Reshaping a minibinder against a bacterial EF-hand protein

A tryptophan, set in a helix among leucines and isoleucines, marked the binding site on the target, a Ca2+-binding EF-hand superfamily protein from Streptosporangiales. Nothing was tested at the bench: every structure and every effect on binding came from a model.

Target sequence: MAVGVKENSRLEERFRLWDADGNGVIERSDFETEADGIITALGAQGTPAGTELKRAYLAMFDHLANAAGTERMDKPEFLRVAEQEIISKGDAGFSTVVAPTIQAIVKVLDTDGDGEVSPAEMAKWFDAIGLDQGAADEAFRQLDADGSGQLSVNELVDAVRDYHLGRNDIPLLGA

Starting binder: SEEARRELVRRLKRRLEENADRMSNIELFFIAFFDLLRSPELTREERKEVMSHLFRIMEEKRRRAQ

Modelled complex:
């Protein structure tokens, strides 16, 4: 049994997300489908950022599949290799396997490339999921708890890293 | 189908509830956001329902932290 059962429950949810067809295994096509869906929804088709997102997703799959010795990973296999290649290796595992995909997603979301998410960008994201300006403004208000008027892309990446690694329970916003 | 969509909505809301105390509001937001991106079958009203549920969770967490 891998140490850090709480961290593995987060990986179990990730498995369900990636198993797009619900067939109980993760295949390369599941990662491709997810990447394509994000690219299409955010209008990044044909852009350098969208191309990099798909490449990063598939590289993440290929790393895990190579470690698993199979291109069809069931849940136990996925949990094992994710624990082995990401969790047990700490920052190095995250940086190698996961971070390129997170950074690629962030670049698709940060269309101006300034490292901050504006209310206008949030509105574009919400339009992509079929929600109106009011919902986008509320989300921005909820996330901008310190009142800076900007959401840092790097803080989002750090929060995802800290969540996946199970590190320190220091609040993201320093309540 | 309509029944399948309602079950999906319930599942997405439950996921937010189950992770509310273990995650930051930013992490919960991205769970909901990407869940909705990957759920093209949901209607606008169903997407609003999920996002509104997130907002209630986020607001409650902030009140408890004060």
């Amino acid at each position: 049994m891998a140490v850090g059962v709480k961290e593995n429950s987060r990986l179990e949810e990730r498995f369900r997300l990636w198993d797009a067809d619900g067939n109980g295994v993760i295949e390369r096509s599941d990662f491709e489908t997810e990447a394509d869906g994000i690219i299409t929804a955010l209008g990044a088709q044909g852009t350098p950022a969208g191309t990099e997102l798909k490449r990063a997703y598939l590289a993440m799959f290929d790393h895990l599949a190579n470690a698993a010795g199979t291109e069809r990973m069931d849940k136990p296999e996925f949990l094992r290799v994710a624990e082995q290649e990401i969790i047990s290796k700490g920052d190095a595992g995250f940086s190698t396997v996961v971070a390129p995909t997170i950074q690629a997603i962030v670049k698709v979301l940060d269309t101006d490339g300034d490292g901050e998410v504006s209310p206008a960008e949030m509105a574009k994201w919400f339009d992509a999921i079929g929600l109106d300006q009011g919902a986008a403004d509320e989300a921005f208000r909820q996330l901008d708890a310190d009142g800076s008027g900007q959401l840092s892309v790097n803080e989002l990446v750090d929060a995802v890293r800290d969540y996946h690694l199970g590190r320190n329970d220091i609040p993201l916003l320093g309540a | 189908s309509e029944e399948a969509r309602r079950e999906l909505v319930r599942r997405l809301k439950r996921r937010l509830e189950e992770n509310a105390d273990r995650m930051s509001n930013i992490e919960l937001f991205f769970i909901a956001f990407f869940d909705l991106l990957r759920s093209p079958e949901l209607t606008r009203e169903e997407r609003k329902e999920v996002m509104s549920h997130l907002f209630r969770i986020m607001e409650e967490k902030r009140r408890r932290a004060q």

The 66-residue binder had three helices. The second laid F29, F30, F33 and F34 against a nonpolar target surface around that tryptophan, W125, while the third ran along target residues I129 to L143. Each variant carried substitutions in the binder and was compared with the incumbent, the best design up to that point.

After R38->G/R47->E, the binder was predicted to bind far more loosely, and it could not be placed reliably on the target. R38 had formed a salt bridge with target E34, and R47 a hydrogen bond to the backbone of target I129. Glycine offers no side chain and tends to weaken helices, while glutamate cannot donate that bond. Either loss might have mattered.

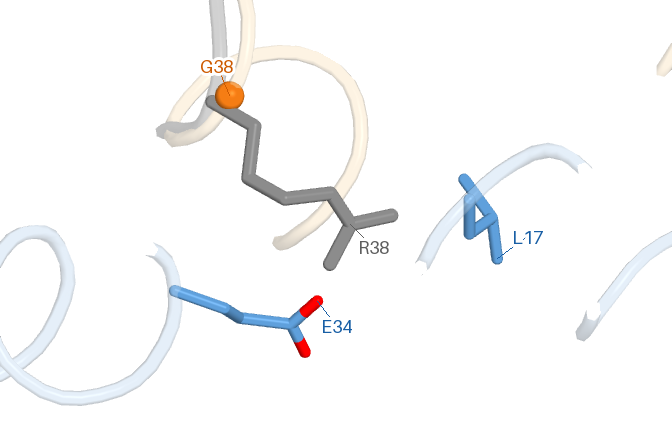
R38->G overlaid on the earlier pose near target L17 and E34, with the old side chain gray, the new one orange and target residues blue. Only one of the repeated predictions is pictured each time, with dashes for its possible hydrogen bonds; the text counts only contacts that most of the models share.

Given R15->K/F33->M/F34->Y, the variant was expected to fall short of the incumbent, and its placement was uncertain. R15 had only grazed target E13, but F33 had rested on target L109, W125 and I129, and F34 on I105. Losing one ring and adding a hydroxyl to the other may have suited this oily surface poorly.

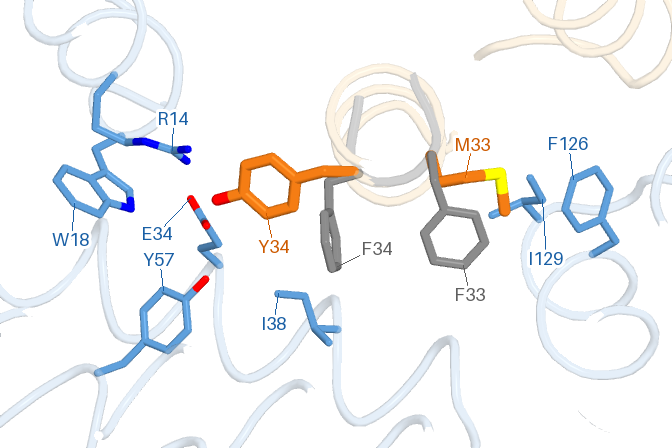
F33->M/F34->Y overlaid on the earlier pose, with target I38, Y57, F126 and I129.

With R38->Q/R47->K/M58->F, the modelled complex became more stable. Q38 gave up the salt bridge but also removed a positive charge near target R14. K47 kept the bond to the target's I129 backbone, and F58 met target Q142 and L143 as methionine had. The pose shifted, costing binder F29 its contact with target A139 and binder R62 its bond to Q142. Less repulsion or a broader nonpolar side chain might explain the gain. This variant became the incumbent.

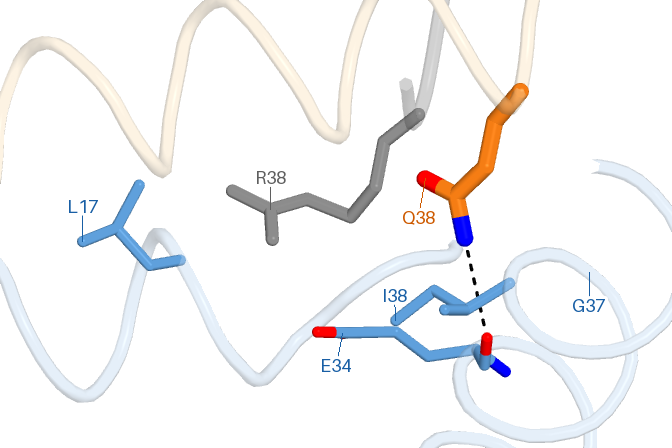
R38->Q beside target L17, E34 and I38.

After A4->E/F33->Y, the binder was predicted to bind about as before. Position 4 made no lasting contact either way. Y33 gained a hydrogen bond to the backbone of target W125 and stayed against W125 and I129, but lost L109. That trade may have balanced out, even with a few new contacts elsewhere. Neither substitution was kept.

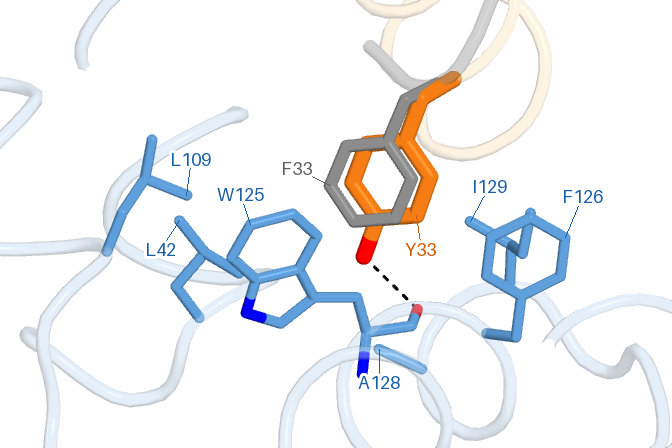
F33->Y among target L109, W125 and I129.

Given R11->E/F34->V, the variant was expected to bind less well than the incumbent. Neither residue at position 11 held a steady contact. F34 had reached target I105 and L109, whereas the shorter valine only brushed I105. That lost reach was the likelier cause, although binder F29 regained target A139.

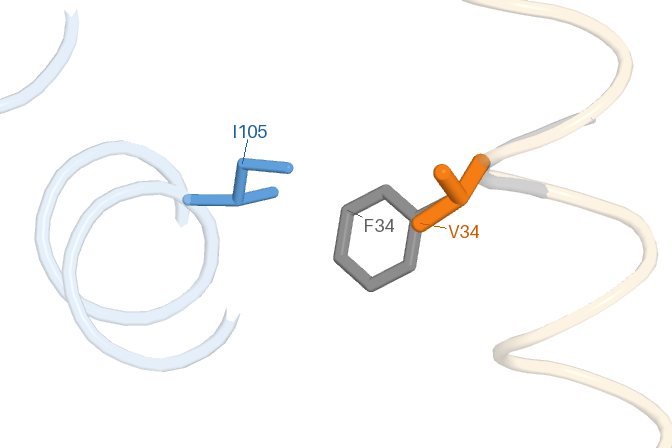
F34->V near target I105, with the old binder overlaid on the new pose.

With F34->A/F58->L, the complex was computed to be much less stable and had no dependable arrangement. The two rings had covered separate target patches, I105 and L109 for F34, and Q142 and L143 for F58. Both replacements were nonpolar but smaller, suggesting that size mattered in at least one place.

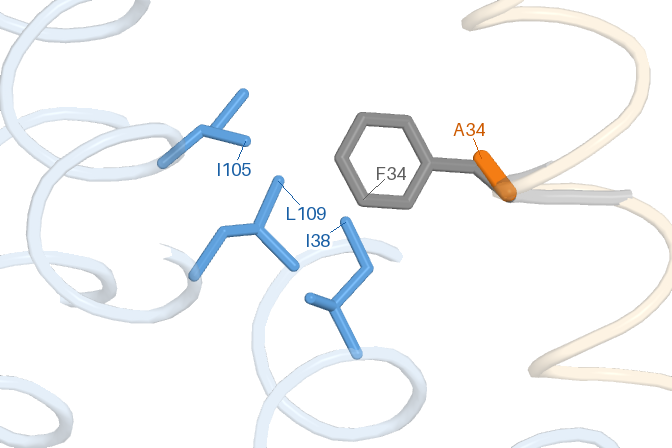
F34->A overlaid on the earlier pose, with target I38, I105 and L109.

After F30->R/K47->Q, predicted binding was far weaker, and the model could not settle the binder in place. F30 had lain against target V160, where a charged arginine would be costly to bury. Glutamine at 47 could still donate a hydrogen bond in principle, but lacked the charge and reach of the lysine that had met target I129.

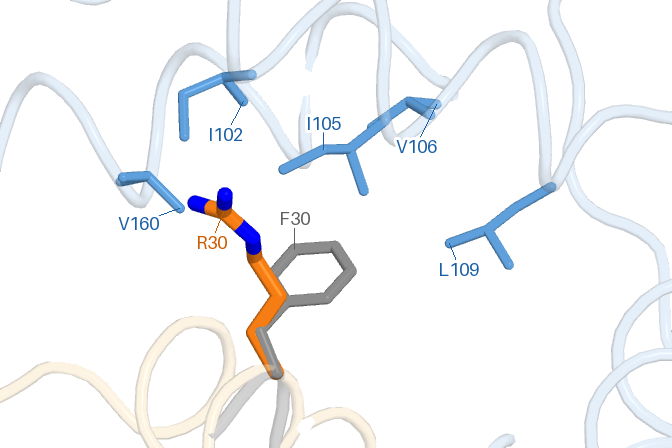
F30->R overlaid on the earlier pose, with target I102, V106, L109 and V160.

Given E27->S/F33->M/L37->M, the variant was expected to trail the incumbent by a wide margin, and its docking was doubtful. E27 had held no steady contact, while F33 and L37 had both leaned on target I129. Flexible methionines may have filled that space less well. This was the second setback involving methionine at 33, though neither isolated it.

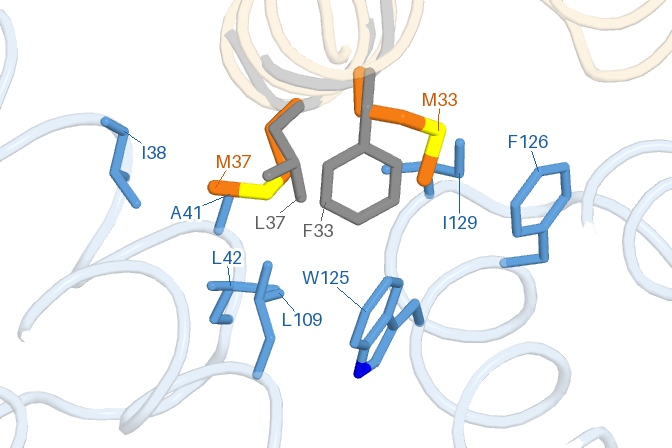
F33->M/L37->M overlaid on the earlier pose, with target L109, W125 and I129.

With F29->Y/L37->W, the predicted complex was far less stable, with no trustworthy binding mode. F29 had nestled among target M122, W125, F126 and L143, a nonpolar pocket where a hydroxyl might find no partner. Tryptophan could also have been too bulky for the space L37 had occupied beside target I129.

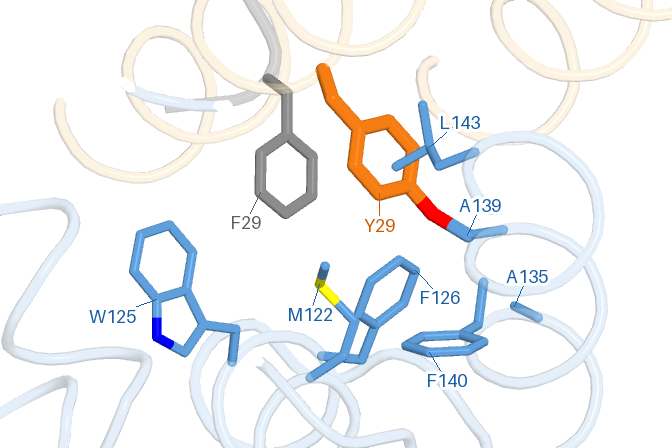
F29->Y among target M122, W125, F126 and L143.

After K47->V/F55->Y, the binder was predicted to hold on far more loosely, in no well-defined position. Valine could not reproduce the lysine's hydrogen bond to target I129 and had less length to lay against L131. F55 had contacted target E138, A139 and Q142, and the effect of its added hydroxyl could not be separated out.

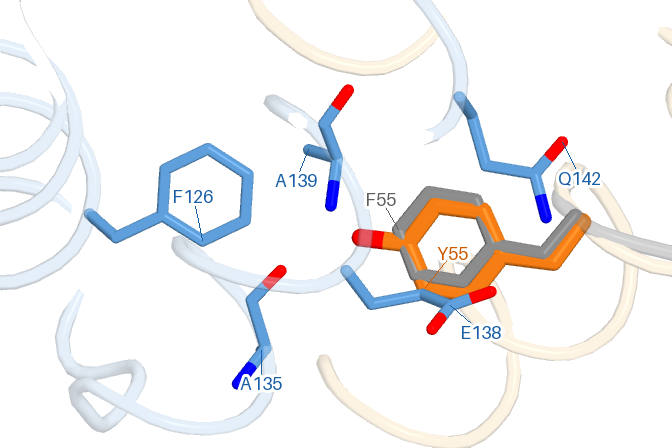
F55->Y overlaid on the earlier pose, with target E138, A139 and Q142.

Given R22->H/R44->K/K47->E, the variant was expected to fall well short of the incumbent, and its pose was unresolved. R22 had scarcely met target Y163, but R44 and K47 had bonded to the backbones of target G130 and I129. Backbone carbonyls at the end of a helix favor positive neighbors, so glutamate at 47 was again a plausible culprit.

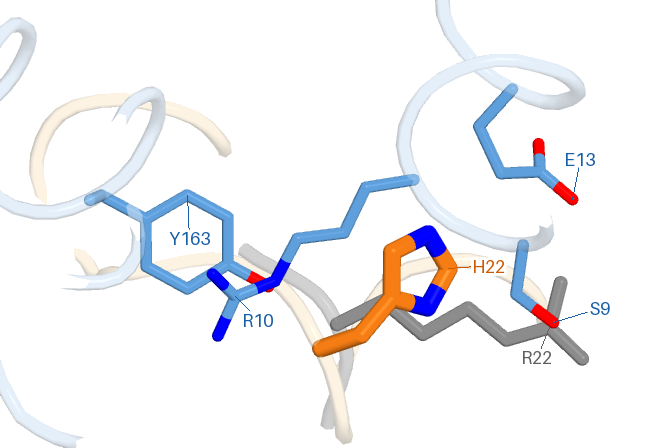
R22->H overlaid on the earlier pose, with target R10, E13 and Y163.

With L37->F/Q38->L, the modelled complex became less stable. F37 added target A41 and L42 to the I129 contact that leucine had made, while L38 lost glutamine's faint touch on target E34. The contacts did not explain the decline: touching more of the target did not ensure a better prediction.

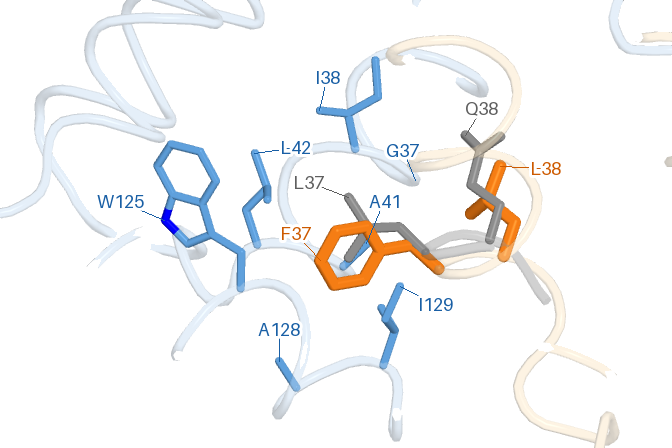
L37->F/Q38->L beside target I38, A41, L42 and I129.

After F33->Y/D35->F, the binder was predicted to bind far more tightly. Y33 bonded to the backbone of target W125, this time keeping L109 along with W125 and I129. D35 had lacked a steady partner, whereas F35 reached A175 at the target's C terminus. Elsewhere, binder R11 gained a hydrogen bond to target S9, and binder K48 lost its salt bridge with target D132. Since Y33 had made little difference alongside E4, the gain probably depended on F35, alone or with the tyrosine. Both entered the new incumbent.

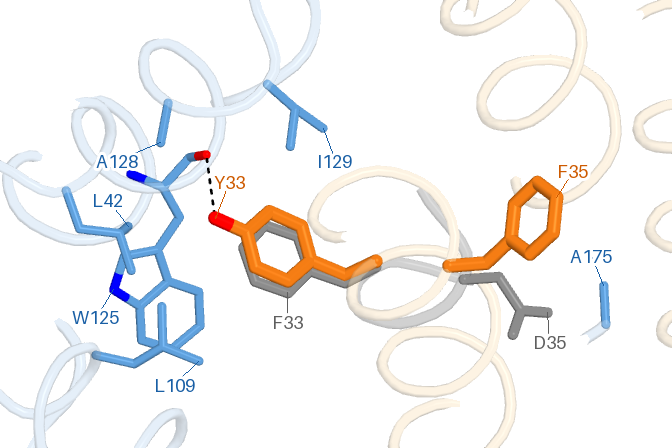
F33->Y/D35->F with target L109, W125, I129 and A175, the old binder overlaid on the new pose.

Given R15->M/F58->Y, the variant was expected to bind much less well than the incumbent, and it found no convincing placement. Although close to the like-charged target R10, R15 had by then formed a hydrogen bond to target Y163 and lain against I170. Methionine could not replace that bond, and a hydroxyl at 58 may have been unwelcome beside target L143.

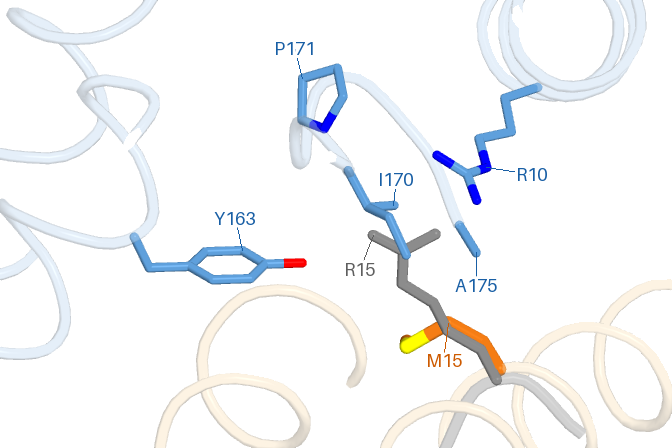
R15->M overlaid on the earlier pose, with target R10, Y163 and I170.

With I31->N/E41->Q, the computed complex became more stable. Position 31 moved its contact from target Y163 to I170. E41 had only skimmed target L17, but Q41 rested on it and bonded to its backbone, plausibly because an amide can donate a hydrogen bond where a carboxylate cannot. Binder R44 also settled against target G130, while binder M23, L37 and K48 lost contacts. The pair shared the credit and was carried forward.

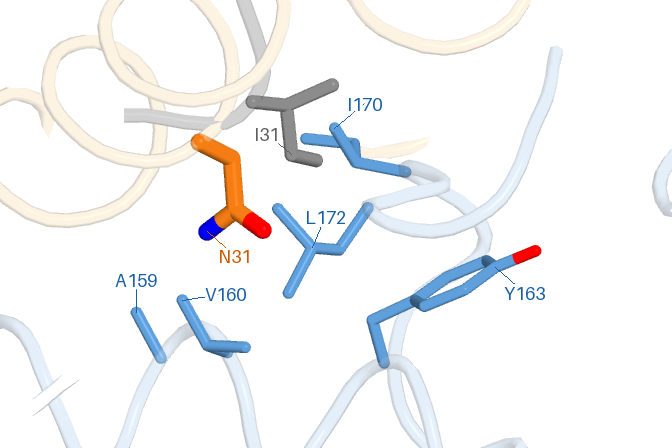
I31->N near target Y163, I170 and L172.

After F29->R/F34->R/F35->G, predicted binding was far looser, and the binder had no credible seat on the target. F29 had filled the pocket beside target W125, F34 had spanned target I102, I105, V106, L109 and L156, and F35 had met target L17, G174 and A175. Putting charges into nonpolar pockets while deleting another ring probably dismantled the core of the interface.

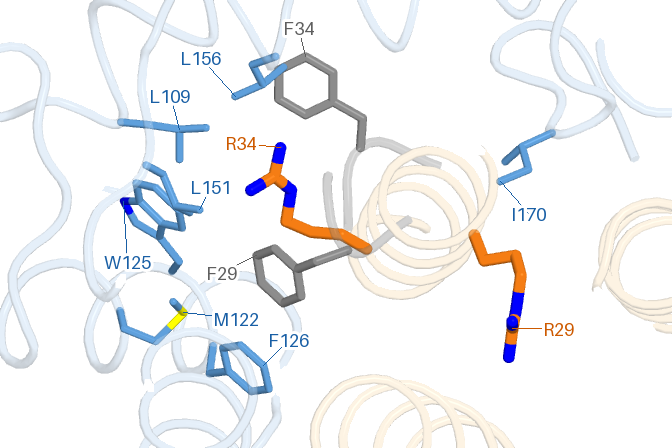
F29->R/F34->R overlaid on the earlier pose, with target L109, M122, W125, F126 and L156.

The best design overall carried I31->N/F33->Y/D35->F/R38->Q/E41->Q/R47->K/M58->F. It was predicted to bind far better than the starting binder, and its interface was modelled with confidence.

Final binder: SEEARRELVRRLKRRLEENADRMSNIELFFNAYFFLLQSPQLTREEKKEVMSHLFRIFEEKRRRAQ

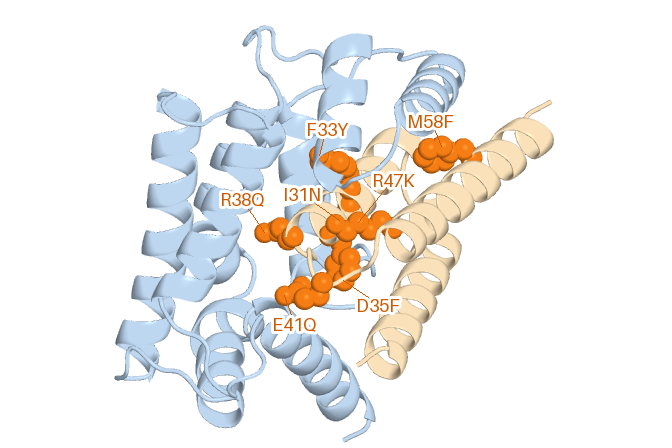
The whole final complex, with the target pale blue, the binder pale orange and side chains that differ from the start as orange spheres.

The predictions favored an aromatic face on the binder's second helix: phenylalanine at 29, 30 and 34 for the nonpolar surface around target I105, W125, F126 and L156, a ring at 33, with tyrosine able to bond to the W125 backbone, and phenylalanine at 35 toward the target's C terminus. Leucine at 37 covered target I129, and phenylalanines at 55 and 58 extended the interface along target E138 to L143.

At the rim, they favored lysine or arginine at binder position 47, arginine at 15, which ended in a salt bridge with target D169, and neutral amides at 31, 38 and 41, with Q38 finally bonding to target R14 and Y57. Variants fared worse when they put charge into the core, shrank its rings, added hydroxyls at 29, 34, 55 or 58, enlarged residue 37 or removed the positive charge at 47. Because substitutions always came in groups, these preferences remained inferences from the predictions.